The target was a bacterial antitoxin.

Target sequence: MDALTYSYTRQHLTAVMDQVNEDRAPVLVTRQNGKPVVMMSLDDYNALEETAYLLRSPENARRLAASIEQLRRGGGQARELDEGNETPDAD

Starting minibinder sequence: MSKKLKKAVKKIAKKAKKAVKTVVELAPDKAPELLKFIAALSFAKILRADMELTGLSPKEYISPDDIMKAMAEAIELIEEEYKKELKKKKQ

Here is the predicted structure of the unmutated complex.
């Protein structure tokens, strides 16, 4: 996610919208004395709606929470990407 | 997960890490809201990538456990990157 000032975004609005769609990545628009705004593609917005639909299921929400807990109990899985060790059974 | 899906998930994770750096540098006072957004968008892209490979509609799609694990890993990676960036800002 790139960050752009309000002034730059106002002056280059078409290019910023093209960047958001081509990169498939949102832009954070910052203001000095205002709340920031996220600009995202319509395709990314639709993907968020699909995700919200799927995760409203209590079963899916529990499955995600369980996966997070299992990973945290494994203690080092996120760090193994840096070290290259294989994950043992997490039981 | 297929090799294509694993590659896509790694790209999504890389973009999430970059987005966390932007938040810490340019909008740290909004970090709770923006980290949730970054996580949600990462979930959406992971789910969309897998759902498109199956050809199922969102109502028919049931996410596999390895997709749930990939989403959990994205959350842990976002949190780890956030802590890492906060340490860089402190002396």
């Amino acid at each position: 996610m790139d960050a752009l000032t309000y002034s730059y975004t106002r002056q280059h609005l078409t290019a910023v919208m093209d960047q958001v769609n081509e990169d498939r990545a949102p832009v954070l628009v910052t203001r000095q004395n205002g709340k920031p705004v996220v600009m995202m593609s319509l395709d990314d917005y639709n993907a968020l709606e699909e995700t919200a639909y799927l995760l409203r299921s209590p079963e899916n929400a529990r499955r995600l929470a369980a996966s997070i807990e299992q990973l945290r109990r494994g203690g080092g899985q996120a760090r193994e990407l840096d070290e290259g060790n294989e994950t043992p059974d997490a039981d | 997960m297929s090799k294509k899906l694993k590659k896509a998930v790694k790209k999504i994770a890389k973009k999430a890490k970059k987005a966390v750096k932007t938040v810490v540098e340019l909008a740290p006072d909004k970090a709770p809201e923006l980290l949730k957004f970054i996580a949600a968008l990462s979930f959406a892209k992971i789910l969309r990538a897998d759902m498109e490979l199956t050809g199922l509609s969102p109502k028919e799609y049931i996410s596999p456990d390895d997709i749930m694990k990939a989403m959990a890993e994205a959350i842990e990676l976002i949190e780890e990157e956030y802590k890492k960036e906060l340490k860089k800002k402190k002396q």

All structures and changes in binding described here came from a computational model, and none was measured.

## Mutant 1: V23L

V23L scored below the starting design, which remained the parent. In helix 1, valine only grazed the target's M1, while leucine packed against it. Binder E73 and L77 also reached target L81, but binder L34 lost target L28, suggesting that the extra bulk shifted the fit.

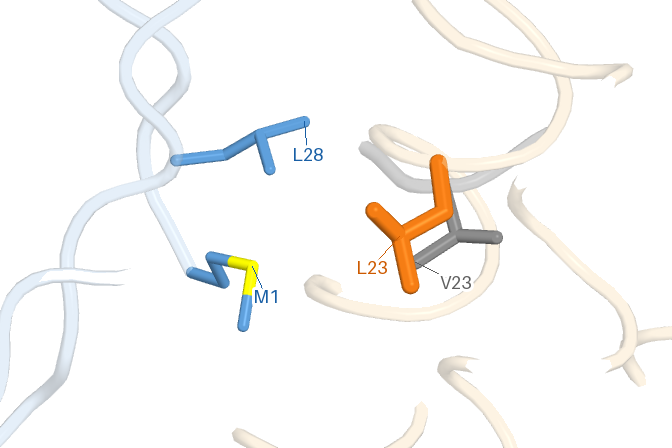
V23L near target M1 and L28, with the old side chain gray, the new one orange and target residues blue. Only one of the repeated predictions is pictured each time, with dashes for its possible hydrogen bonds; the text counts only contacts that most of the models share.

## Mutant 2: A72Q

A72Q was predicted to be strongly deleterious. The alanine in helix 3 had rested against target S67 and I68, and with glutamine the model could not place the binder reliably. There was probably too little room for a long polar side chain.

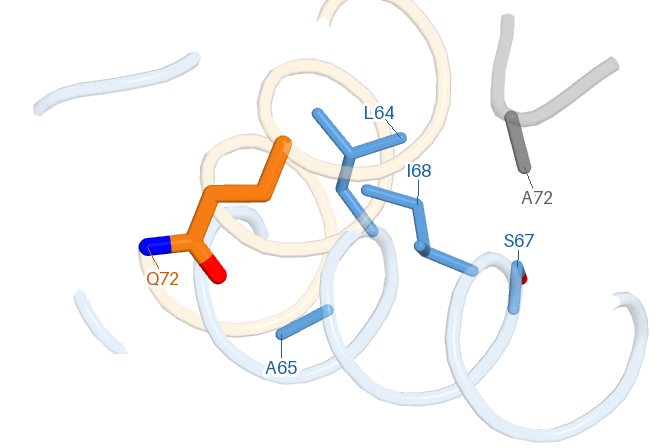
A72Q laid onto the parent's pose, with target L64, A65, S67 and I68.

## Mutant 3: R48F

The R48F mutant was far less likely to bind, by the model. The arginine in helix 2 had formed salt bridges with target D43 and E50 and lain against A47. Phenylalanine gave no dependable binding arrangement, plausibly because it offered this acidic patch neither charge nor hydrogen bonds.

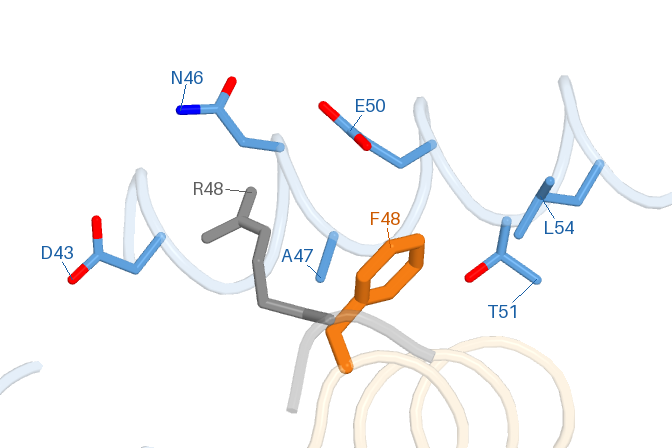
R48F with target D43, N46, A47, E50, T51 and L54.

## Mutant 4: P64W

P64W was predicted to diminish binding sharply. The proline, in the loop before helix 3, only brushed target R63. Tryptophan reached target L54 and N60, but binder Y61 lost L54 and the backbone of binder S63 lost its hydrogen bond to R63. Trading a rigid proline for a bulky ring may have distorted the loop.

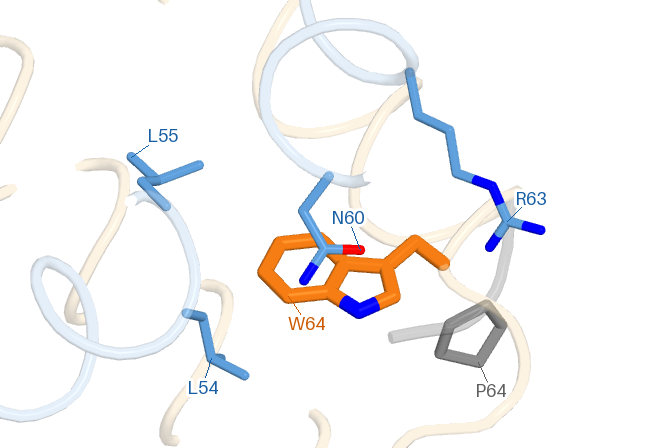
P64W with target L54, L55, N60 and R63.

## Mutant 5: F37G

F37G scored far below the parent. From helix 2, the phenylalanine had covered a hydrophobic patch of target P26, V38 and M40, and without it the binder's placement became uncertain. Glycine presumably left the patch bare and may also have loosened the helix.

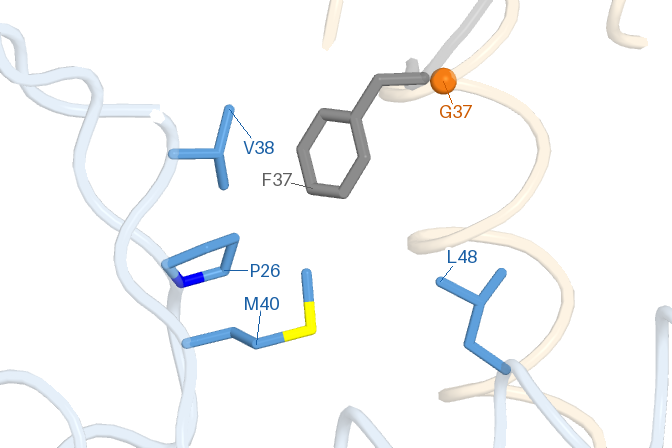
F37G with target P26, V38, M40 and L48.

## Mutant 6: F37E

The F37E mutant was expected to be a much weaker binder. It too yielded no trustworthy complex. Glutamate offered a charge where the ring had met target P26, V38 and M40, so the two changes at this position pointed to a need for nonpolar bulk.

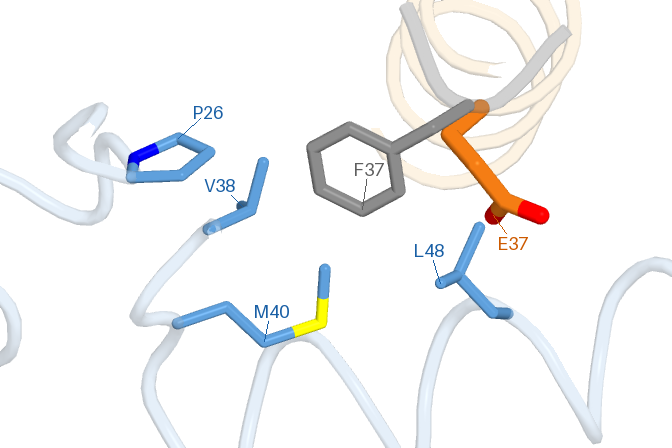
F37E with target P26, V38, M40 and L48.

## Mutant 7: D65H

By the model, D65H made the design less likely to bind. The aspartate at the start of helix 3 had formed a salt bridge with target R63, whereas histidine made no lasting contact. Losing that charge pair was the likely cost.

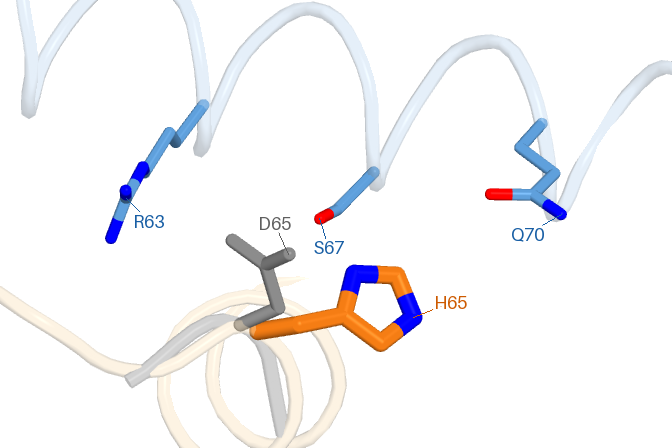
D65H with target R63, S67 and Q70.

## Mutant 8: L26N

L26N was predicted to be beneficial, and this mutant became the parent. Near the end of helix 1, leucine had hardly met target A3, while asparagine settled against it. A more compact, polar side chain may have suited this edge of the interface, although no new hydrogen bond appeared.

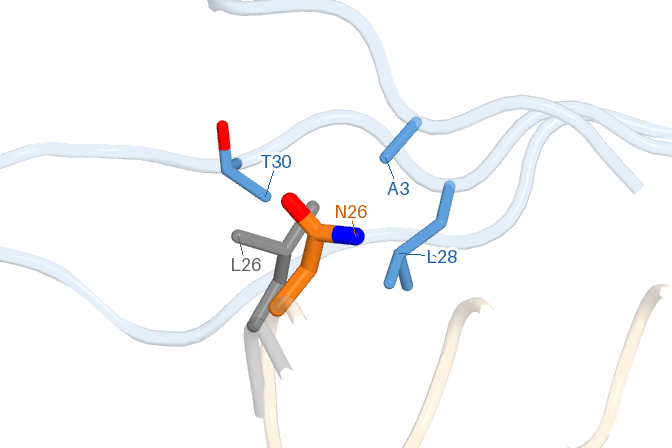
L26N with target A3, L28 and T30.

## Mutant 9: L77F

L77F scored below the new parent. Neither side chain at this helix 3 position kept contact with the target, and elsewhere binder R48 gained a hydrogen bond to the backbone of target D43. The contacts did not explain the decline.

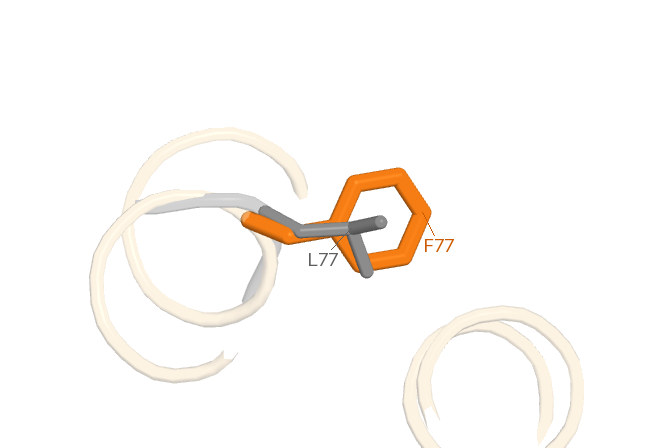
L77F, with no target residue close enough to draw.

## Mutant 10: L34Y

The model predicted L34Y to be highly deleterious. Leucine in helix 2 had packed against target L28. Tyrosine kept that contact, added target P36 and V38, and hydrogen-bonded to the P36 backbone. However, binder K15, A19 and K30 lost target D23, M1 and P36, respectively, so accommodating the ring seemed to pull other parts of the binder away.

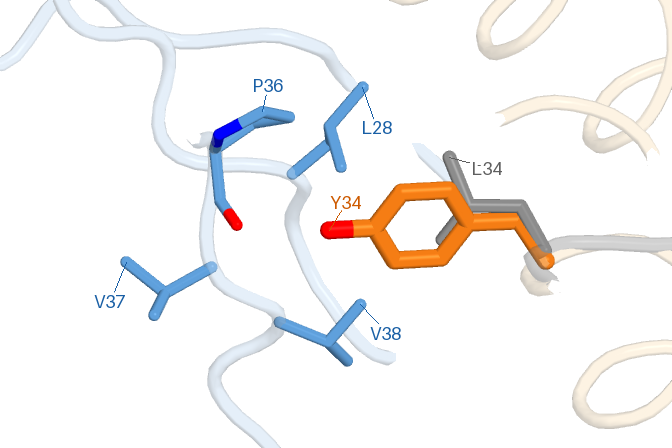
L34Y with target L28, P36, V37 and V38.

## Mutant 11: A44D

A44D was predicted to diminish binding. The alanine in helix 2 had sat against target A47 and L48. Aspartate kept both and hydrogen-bonded to target T51, but it lay near the target's own D44, and binder K15, L41 and P58 lost contacts. Repulsion between like charges probably outweighed the new bond.

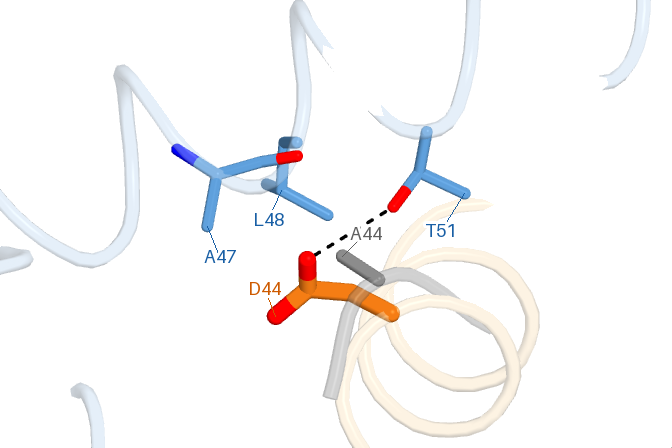
A44D with target A47, L48 and T51.

## Mutant 12: K45D

K45D was predicted to be neutral and was not kept. The lysine in helix 2 had made a salt bridge with target D44 and a hydrogen bond to the backbone of target R24, and aspartate made neither. Binder K15 switched from the target's D23 backbone to that of R24, and binder F37 gained target L48. Either these shifts compensated or the lysine had contributed little.

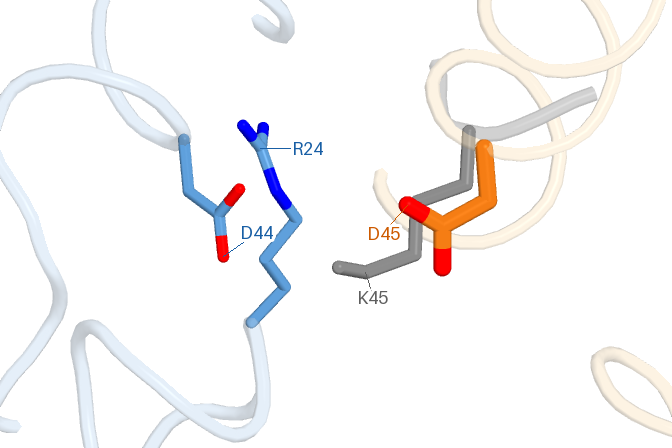
K45D with target R24 and D44.

## Mutant 13: M71W

With M71W, the design was expected to be a far weaker binder. Both side chains at this helix 3 position touched target L64, but with tryptophan, binder P58, I75 and E76 lost their packing against target E50, I68 and R72, respectively. Despite new contacts from helix 2, the large ring may have levered helix 3 away.

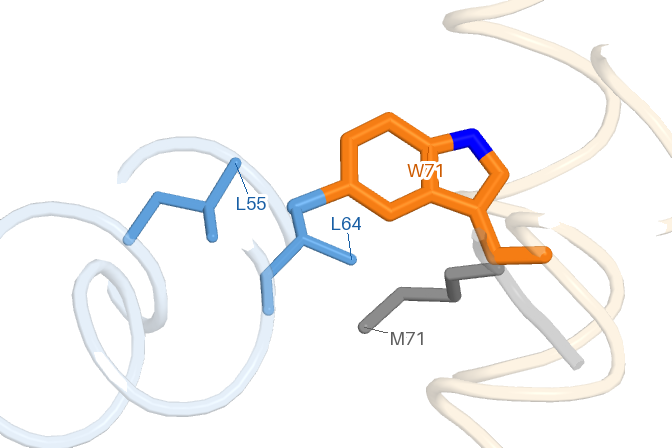
M71W with target L55 and L64.

## Mutant 14: R48K

R48K scored about level with the parent, so arginine stayed. Lysine retained the salt bridge to target E50 and gave up target D43 and A47, while avoiding arginine's close approach to the like-charged target R24. Set beside R48F, this suggested that a positive charge facing E50 was what mattered.

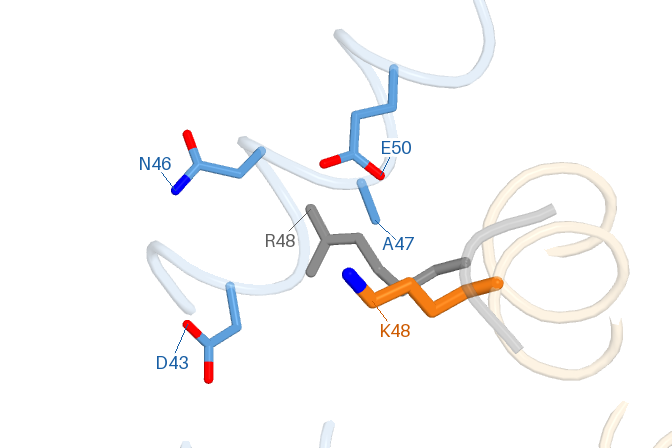
R48K with target D43, N46, A47 and E50.

## Mutant 15: A19L

A19L left the design much less likely to bind, by the model. Like alanine, leucine at this helix 1 position packed against target M1, but binder K15, K18 and L34 lost target D23, D2 and L28, respectively. The larger side chain probably acted as a wedge.

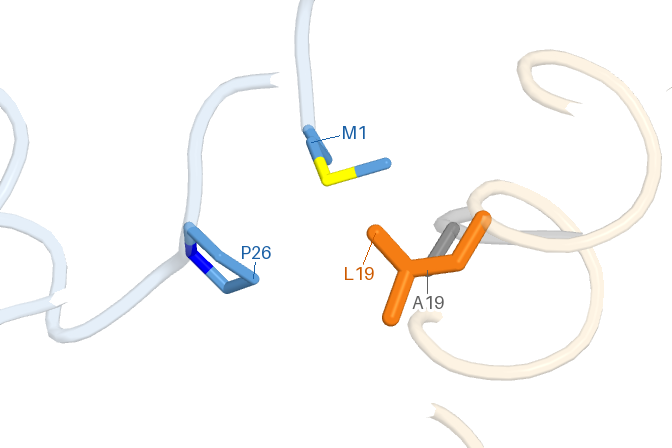
A19L with target M1 and P26.

## Mutant 16: K30Y

K30Y was predicted to boost binding and was carried forward with L26N. In the loop after helix 1, lysine had touched target P36, while tyrosine lay against both K35 and P36. Binder R48 also gained a hydrogen bond to the backbone of target D43. An aromatic ring packs well against proline, and removing a positive charge near K35 may have helped too.

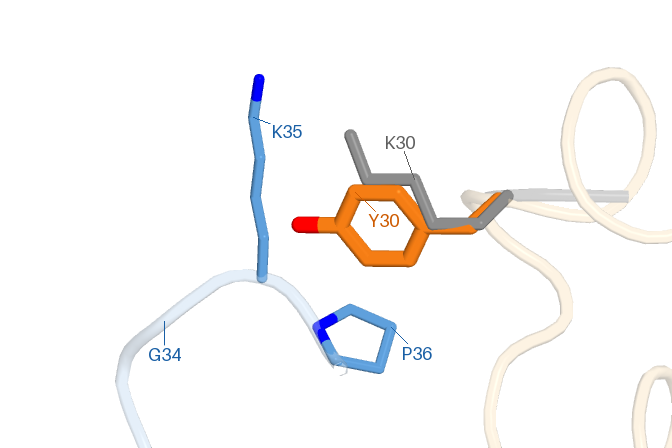
K30Y with target G34, K35 and P36.

## Mutant 17: S63F

S63F scored above the L26N+K30Y parent and was kept. In the loop before helix 3, serine had offered only a backbone hydrogen bond to target R63. Phenylalanine preserved it, added another from its backbone to target N60, and nestled against target L54, L55, N60 and R63. Binder F43 and M51 gained contacts, while binder M68 lost target N60 and R63, and binder R48 lost its salt bridge to target D43. Covering the target's leucines likely drove the gain.

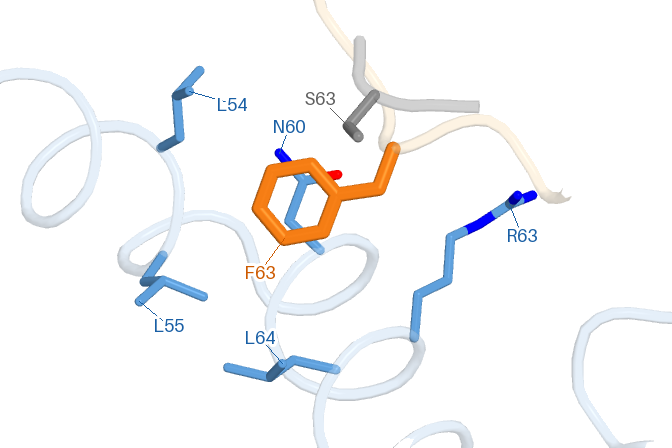
S63F with target L54, L55, N60, R63 and L64.

## The final design

The best design was L26N+K30Y+S63F, which was expected to be a much stronger binder than the starting design and had a confidently predicted interface.

Final sequence: MSKKLKKAVKKIAKKAKKAVKTVVENAPDYAPELLKFIAALSFAKILRADMELTGLSPKEYIFPDDIMKAMAEAIELIEEEYKKELKKKKQ

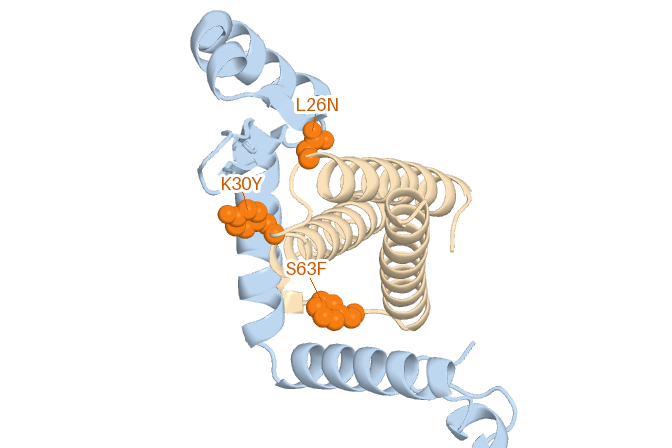
The final complex, with the target pale blue, the binder pale orange and the side chains that differ from the start as orange spheres.

## What this target wanted from a binder

The predictions favored aromatic side chains at particular sites: binder F37 on target P26, V38 and M40, binder F63 on target L54 and L55, and binder Y30 on target K35 and P36. They also favored a positive residue at binder position 48 facing target E50, an aspartate at 65 facing target R63, and asparagine over leucine at 26 beside target A3. The salt bridge from binder K45 appeared dispensable.

They disfavored extra bulk at binder A19, V23, L34, P64, M71, A72 and L77, negative charge at 37 or 44, and removal of the side chain at 37. Larger residues often made local contacts while costing others elsewhere, so the model favored added bulk only where the rest of the interface could largely stay in place.